# An antibody Fv against an ANTAR domain-containing protein

The binder covers a patch of helices and loops on an ANTAR domain-containing protein from Actinomycetota. This surface mixes acidic, basic and nonpolar side chains and includes the C-terminal end of the target sequence.

Target: MEEEAMVAMERLLAVTEASYERRAQLQHALESRIMIEQAKGIVAERYRLGVDEAFEAIRRASRTNRMKLHDLAGRIRPGEPTPPELAALLDV

Starting Fv: VH: QVQLQQSGAELVKPGASVKLSCKASGYTLTSYRMQWVKQRPGQGLEWIGEILSSNGKTNYNQKFKGKATLTVDTSSSTAYMQLSSLTSEDSAVYYCANSRFNEQYWGQGTTLTVSS VL: DVVMTQTPLSLPVSLGDQASISCRSSQSILQSDGRNLFHWYLQKPGQSPKLLIYKISNRASGVPDRFSGSGSGTDFTLKISRVEAEDLGVYFCSQLLGNTWTFGGGTKLEIK

Predicted starting complex, target first:
């Protein structure tokens, strides 16, 4: 059969593939957000700041140093030194 | 523009208590760390302590524990310092100061005179 | 406690002179994140202190480039390349190790 059944199958495969791609994109966005929220908590605790001020510091360091927010946040980890780009903006 | 406005001069008797204020204006106050500093006449600067506006947590110079009590009212953007059991050694100018990123702001100072 | 010792206590100068102020800490003030929270302040007569130099060598906003800071370890220096009348006052060094803020005793810059 027939051309109609082949077209229907191709469309179903395309929709299925797009669905998997969208799920992967959403999962990546969630993981990115989780990383940013963890970085905010680490900075807030480490420097005795409110969470909003910690986030503002991370965003400012990202902009000032032309870094992606996600990349800077990923470098903020427990037991590791604060990235120099961020530390330079904290505590005068 | 950030400004810190402190309360006016105080003349008080020994043994009394006083509550000094420091009102912040000119930025969105979601969180800030307010420092307090003492300066006796003709002398240097002495750190009293600090308070984080977001949660009220304090960190005191051990010398001032029991003497100074720091509080904050976020709705009015005002920090307070209460000094208790006043003696002549408490006569000084008291400053509030706030640091945010690469900038630091100081109030104009409040003169406290403790006299019989 | 970290003790900050400034020298000299008084520094008389003529306008246009170079000036140098020293501050020494009783121990290293290097933070665990690699920062040195060592600052210089100027208090002009009748005014509150004002941040001049932060983190050893960075000029605060509006501070002229005739002011420079340097140092490492426990030995720190503030230099003024050409003193002007507006520079007169008391200079304080400070440090923030262990979330404890301490100040030097001050250096009075005054005209001869």

Numbering runs sequentially along each chain and follows no antibody scheme. However plausible, the structures and binding effects here are computed, not measured. Each mutant is compared with the template, the best design up to that point.

## The CDR3 loops and target R48 and E56

Light-chain N99 hydrogen-bonds to target R48 and rests against it. May I ask whether N99→I is bad news for predicted binding?

Prediction: No, it's good news, and the mutation enters the template. Isoleucine keeps the contact without the hydrogen bond, perhaps suiting the arginine's hydrocarbon stem. Heavy-chain R100 also gains a salt bridge to target E53.

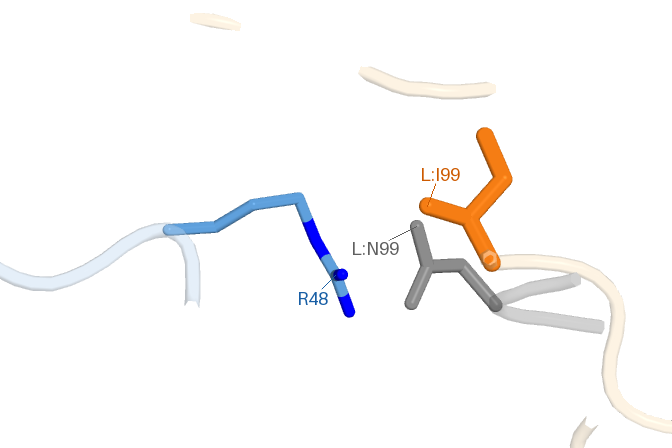
Light-chain N99→I beside target R48, with the old side chain gray, the new one orange and the target blue. These views use one predicted model apiece and draw its polar contacts as dashes; the discussion ignores those that don't recur across predictions.

Heavy-chain F101 lies against target E56, A57 and R60. Is the F101→M mutant expected to bind more tightly than the template?

Prediction: No, less tightly. Methionine touches target E56 and A57 but misses R60, suggesting that in this setting it covers the helix less well.

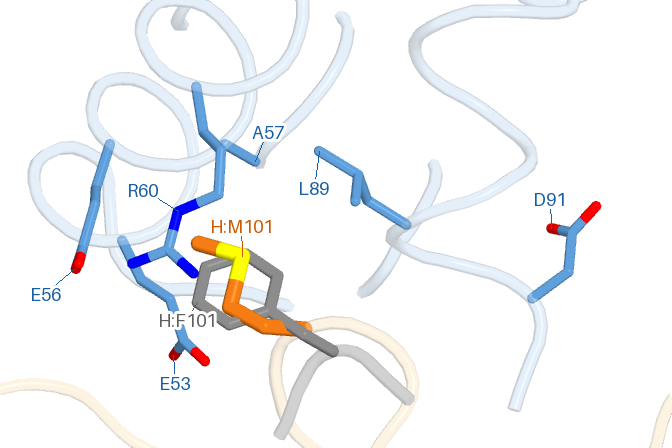
Heavy-chain F101→M with target E56, A57 and R60.

Heavy-chain E50 forms a salt bridge with target R48. Does E50→N disrupt the modelled association?

Prediction: Yes, severely, and no reliable pose emerges. Neutral asparagine probably leaves that arginine short of a countercharge.

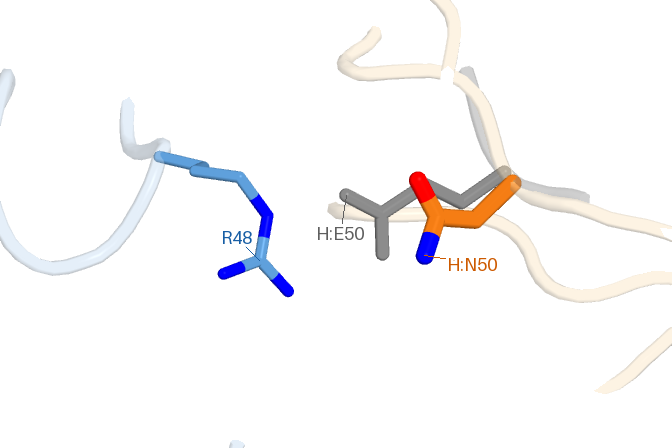
Heavy-chain E50→N, laid onto the earlier pose, beside target R48.

Light-chain L37 touches target D91, while heavy-chain F101 covers target E56, A57 and R60. Can you tell me if light-chain L37→R with heavy-chain F101→M compromises predicted binding?

Prediction: It doesn't; it strengthens it, and both are kept. Methionine now reaches all three residues, and the arginine lies against target D91, though near positive R48. Since F101→M alone fares worse, L37→R appears responsible, plausibly by complementing the aspartate's charge.

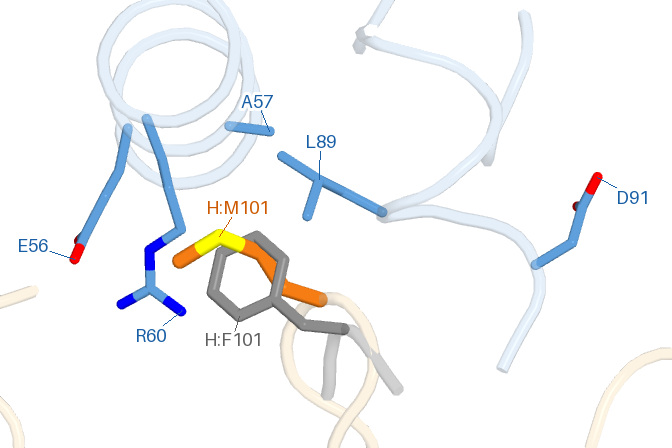
Heavy-chain F101→M with target E56, A57, R60, L89 and D91.

Heavy-chain R100 pairs with target E56, and light-chain R37 touches target D91. Would R100→Y with R37→S be worth keeping?

Prediction: No, binding declines sharply. Tyrosine rests on target E53, and serine makes no lasting contact. Removing two positive charges near acidic residues is the likely cost.

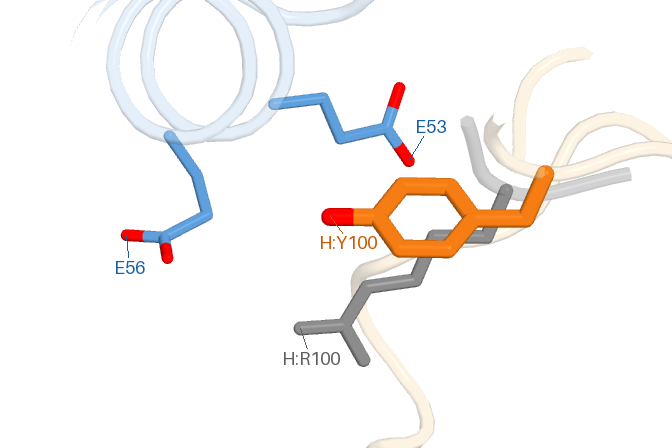
Heavy-chain R100→Y with target E53 and E56.

## The target's V92 tail and D52 edge

Light-chain R37 and Y54 touch target D91 and V92, respectively. Might R37→H with Y54→L be bad news for predicted binding?

Prediction: Yes, very bad news. No pose is trustworthy enough to show why, though the shorter side chains may support the tail poorly.

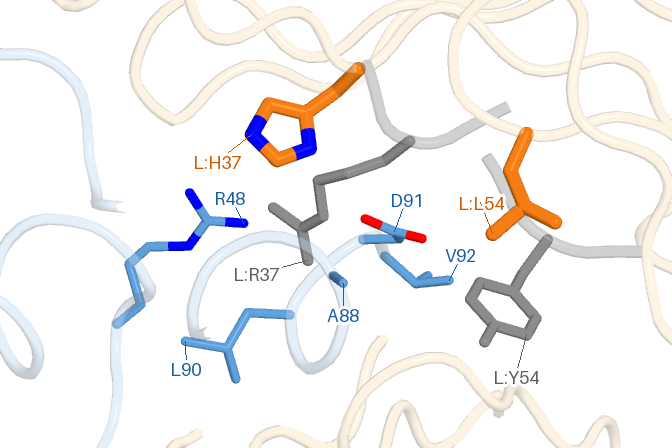
Light-chain R37→H and Y54→L with target R48, D91 and V92.

Heavy-chain L29 contacts target D52 and E53, and light-chain Y54 contacts target V92. Is the mutant with L29→Y and Y54→R computed to bind more tightly than the template?

Prediction: No, less tightly. Tyrosine adds a hydrogen bond to target E53, and arginine a salt bridge to target D91. Losses elsewhere, including the bonds from heavy-chain S99 and R100, may outweigh these gains.

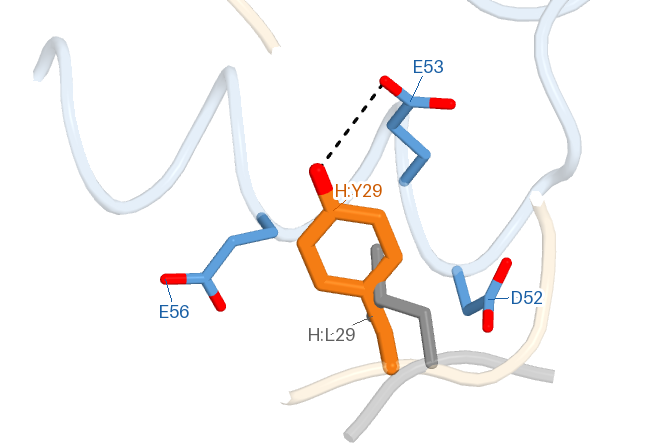
Heavy-chain L29→Y with target D52, E53 and E56.

Heavy-chain S99 hydrogen-bonds to the backbone of target V92. Does S99→L disrupt the modelled association?

Prediction: Yes, badly, leaving no dependable pose. Leucine lacks the hydroxyl and may also crowd the tail.

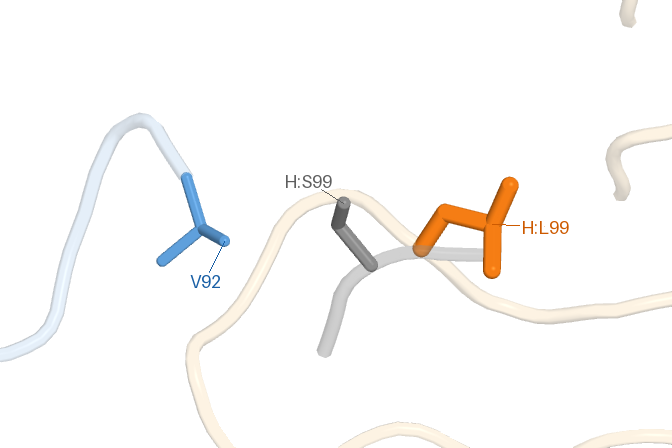
Heavy-chain S99→L beside target V92.

Heavy-chain S54 has no stable target contact, while heavy-chain N102 touches target L89 and shares a backbone hydrogen bond with it. Can you tell me if S54→E with N102→V compromises predicted binding?

Prediction: It strengthens it, and both join the template. Glutamate hydrogen-bonds to the backbone of target V51. Valine preserves the old contacts and adds nonpolar packing against target V92. Either mutation, or both, could explain the gain.

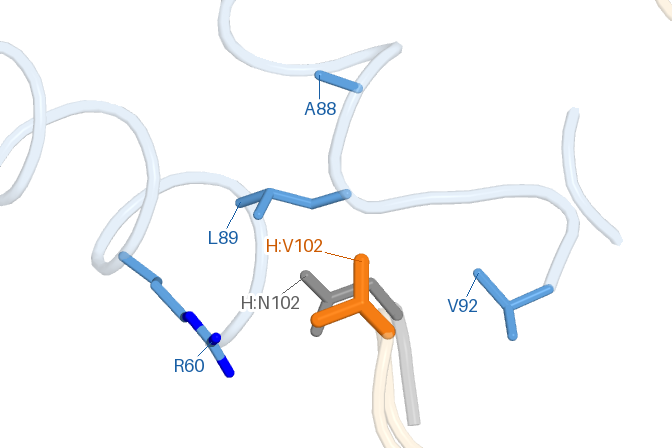
Heavy-chain N102→V with target R60, A88, L89 and V92.

## Around the target's R48 loop and neighboring surfaces

Heavy-chain R33 lies against target R48 and hydrogen-bonds to its backbone, while heavy-chain L52 grazes target G50. Would R33→Y with L52→D be worth adopting?

Prediction: No, binding declines steeply, and the Fv cannot be placed with confidence. Losing the arginine's contacts may matter, but the aspartate could contribute too.

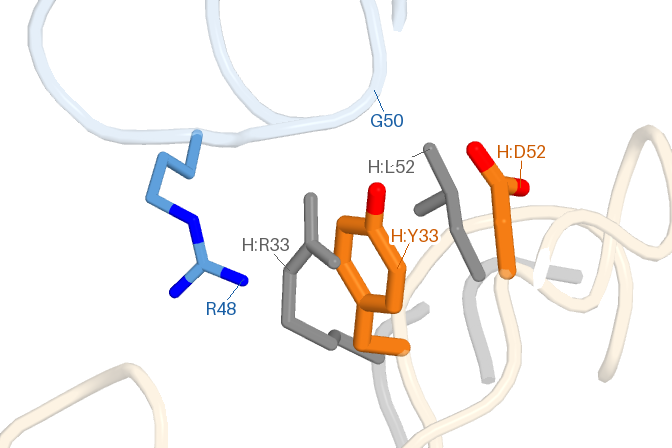
Heavy-chain R33→Y and L52→D, laid onto the earlier pose, with target R48 and G50.

Heavy-chain N59 brushes target R48, and light-chain Y54 rests on target V92. May I ask whether N59→S with Y54→L is bad news for predicted binding?

Prediction: Yes, it's bad news. Serine keeps the glancing contact, but leucine loses hold of target V92, suggesting that the ring's reach matters.

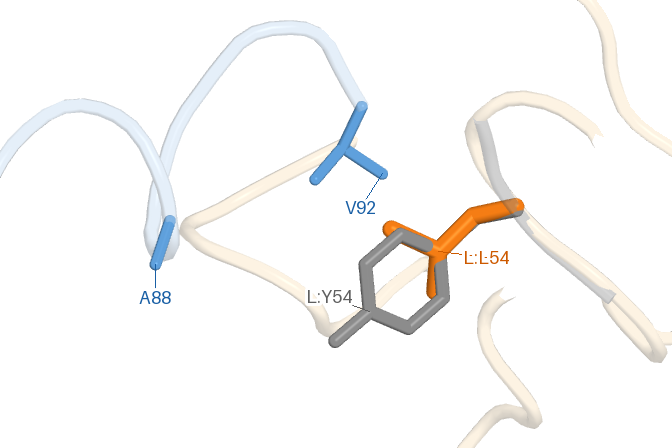
Light-chain Y54→L with target A88 and V92.

Heavy-chain R33 holds the backbone of target R48, and heavy-chain Q104 just reaches target V92. Is the mutant with R33→M and Q104→R expected to bind more tightly than the template?

Prediction: No, far less tightly. Methionine still touches target R48, and the new arginine bonds to the backbone of target V92. However, heavy-chain E54, S99 and R100 lose their polar links, which may outweigh any relief of charge repulsion.

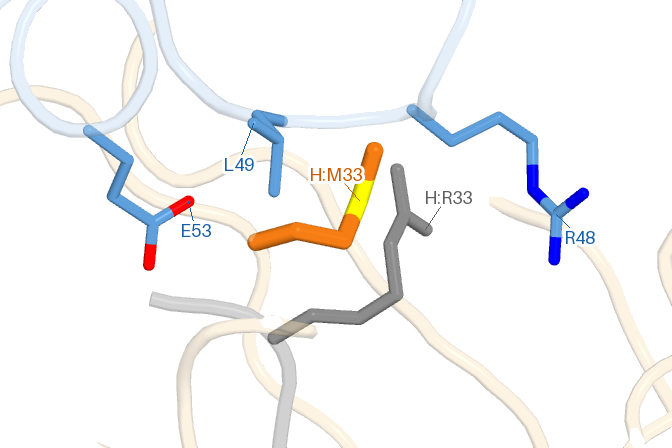
Heavy-chain R33→M with target R48, L49 and E53.

In the current template, heavy-chain R100 still pairs with target E56, and light-chain R37 still touches target D91. Does R100→Y with R37→S disrupt the modelled association here?

Prediction: Yes, association is disrupted. Tyrosine again settles on target E53, and serine only skims target D91. Lost charge complementarity remains the likely cause.

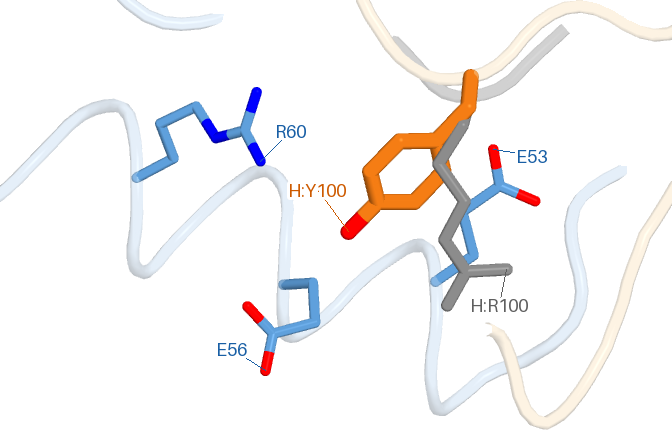
Heavy-chain R100→Y with target E53, E56 and R60.

Heavy-chain S31 lightly touches target G50, D52 and E53, while heavy-chain E50 pairs with target R48. Can you tell me if S31→Y with E50→Q compromises predicted binding?

Prediction: Yes, binding is compromised. Neither new residue holds a contact, and heavy-chain R33 leaves target R48 for L49 and E53. As with E50→N, the missing negative charge is a plausible cause.

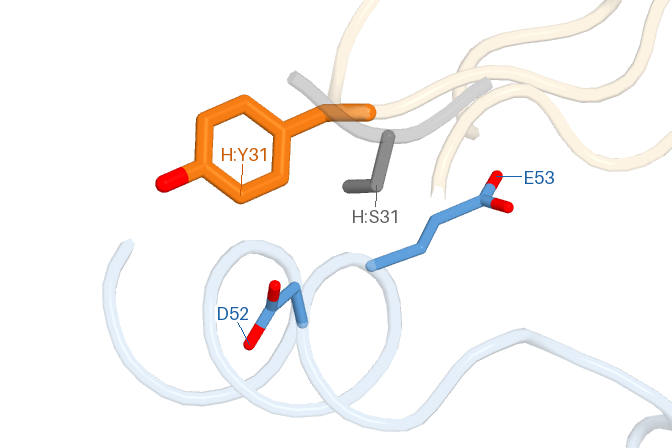
Heavy-chain S31→Y, with the old binder laid onto the new pose, near target D52 and E53.

Heavy-chain S31 skims the surface around target D52, and heavy-chain R33 bonds to the backbone of target R48. Would S31→N with R33→K be worth keeping?

Prediction: No, binding declines greatly. Lysine bonds to the backbones of target Y47 and R48, and asparagine grazes target D52, so local contacts explain little. The loss of light-chain R35's salt bridge to target D91 may contribute.

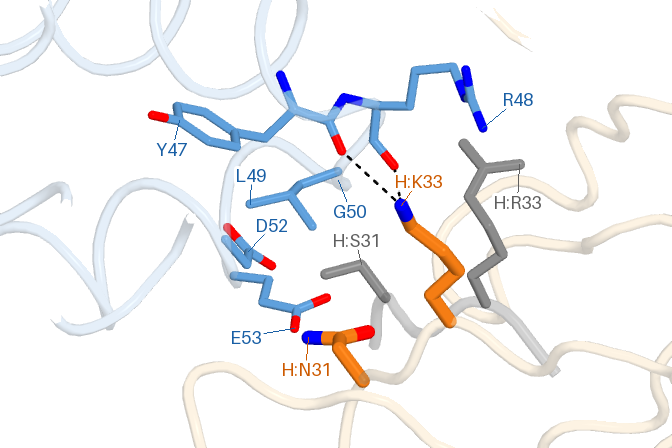
Heavy-chain R33→K and S31→N with target Y47, R48, D52 and E53.

Light-chain I99 rests against target R48. Might I99→L be bad news for predicted binding?

Prediction: No, neither good nor bad, and the template keeps isoleucine. Leucine makes the same contact, so the exact branching seems unimportant.

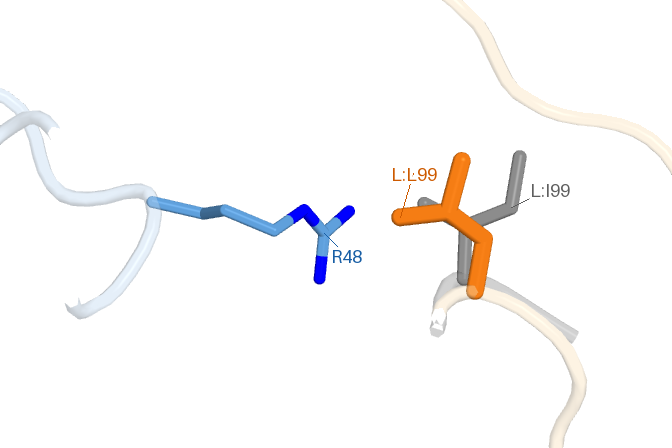
Light-chain I99→L beside target R48.

Heavy-chain R100 forms a salt bridge with target E56, and light-chain N36 brushes target D91. Is the mutant with R100→K and N36→V computed to bind more tightly than the template?

Prediction: No, less tightly. Lysine scarcely reaches target E56, and valine has no lasting contact. Arginine's reach and shape may matter beyond its charge, although the two mutations are not tested separately.

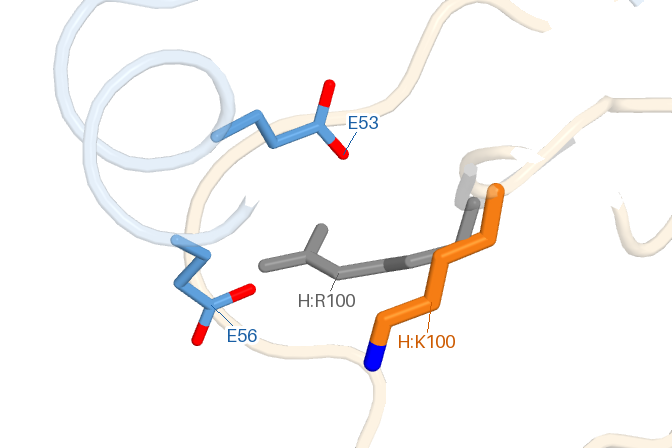
Heavy-chain R100→K with target E53 and E56.

## The whole interface

The best design carries heavy-chain S54→E, F101→M and N102→V with light-chain L37→R and N99→I. Its predicted binding is far better than that of the starting Fv, and its interface is modelled with moderate confidence.

Final Fv: VH: QVQLQQSGAELVKPGASVKLSCKASGYTLTSYRMQWVKQRPGQGLEWIGEILSENGKTNYNQKFKGKATLTVDTSSSTAYMQLSSLTSEDSAVYYCANSRMVEQYWGQGTTLTVSS VL: DVVMTQTPLSLPVSLGDQASISCRSSQSILQSDGRNRFHWYLQKPGQSPKLLIYKISNRASGVPDRFSGSGSGTDFTLKISRVEAEDLGVYFCSQLLGITWTFGGGTKLEIK

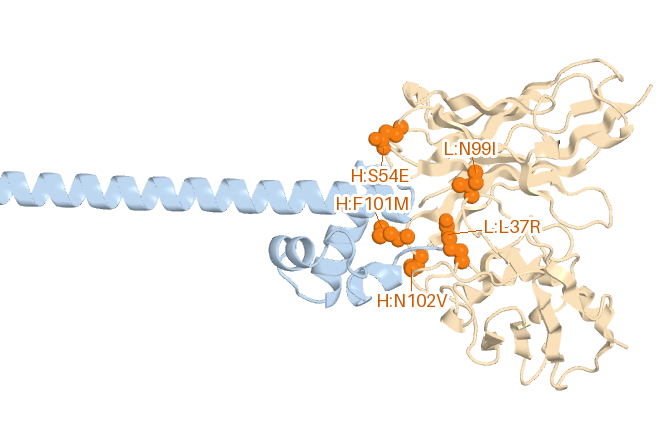
The final complex, with the target pale blue, the binder pale orange and the mutated side chains as orange spheres.

Around target R48, the predictions favor a negative charge at heavy-chain 50 and isoleucine or leucine at light-chain 99. They also appear to favor arginine at heavy-chain 33, despite the like charge, although it is only replaced in double mutants.

Along target V51 to R60, the favored design uses heavy-chain E54 for a hydrogen bond to the backbone, R100 for a salt bridge and M101 for packing. Support for the first two comes from paired mutations, and methionine succeeds only alongside light-chain R37.

At the target's tail, the predictions favor positive light-chain R35, R37 and K55 around target D91. Target V92 is best served by packing from light-chain Y54 and heavy-chain V102, plus a small hydrogen-bonding side chain at heavy-chain 99.

The clearest changes to avoid are neutralizing heavy-chain E50 and putting a bulky nonpolar residue in place of heavy-chain S99. The double mutants also caution against replacing heavy-chain R33 or R100, or light-chain R37 or Y54, even when the substitute makes new contacts.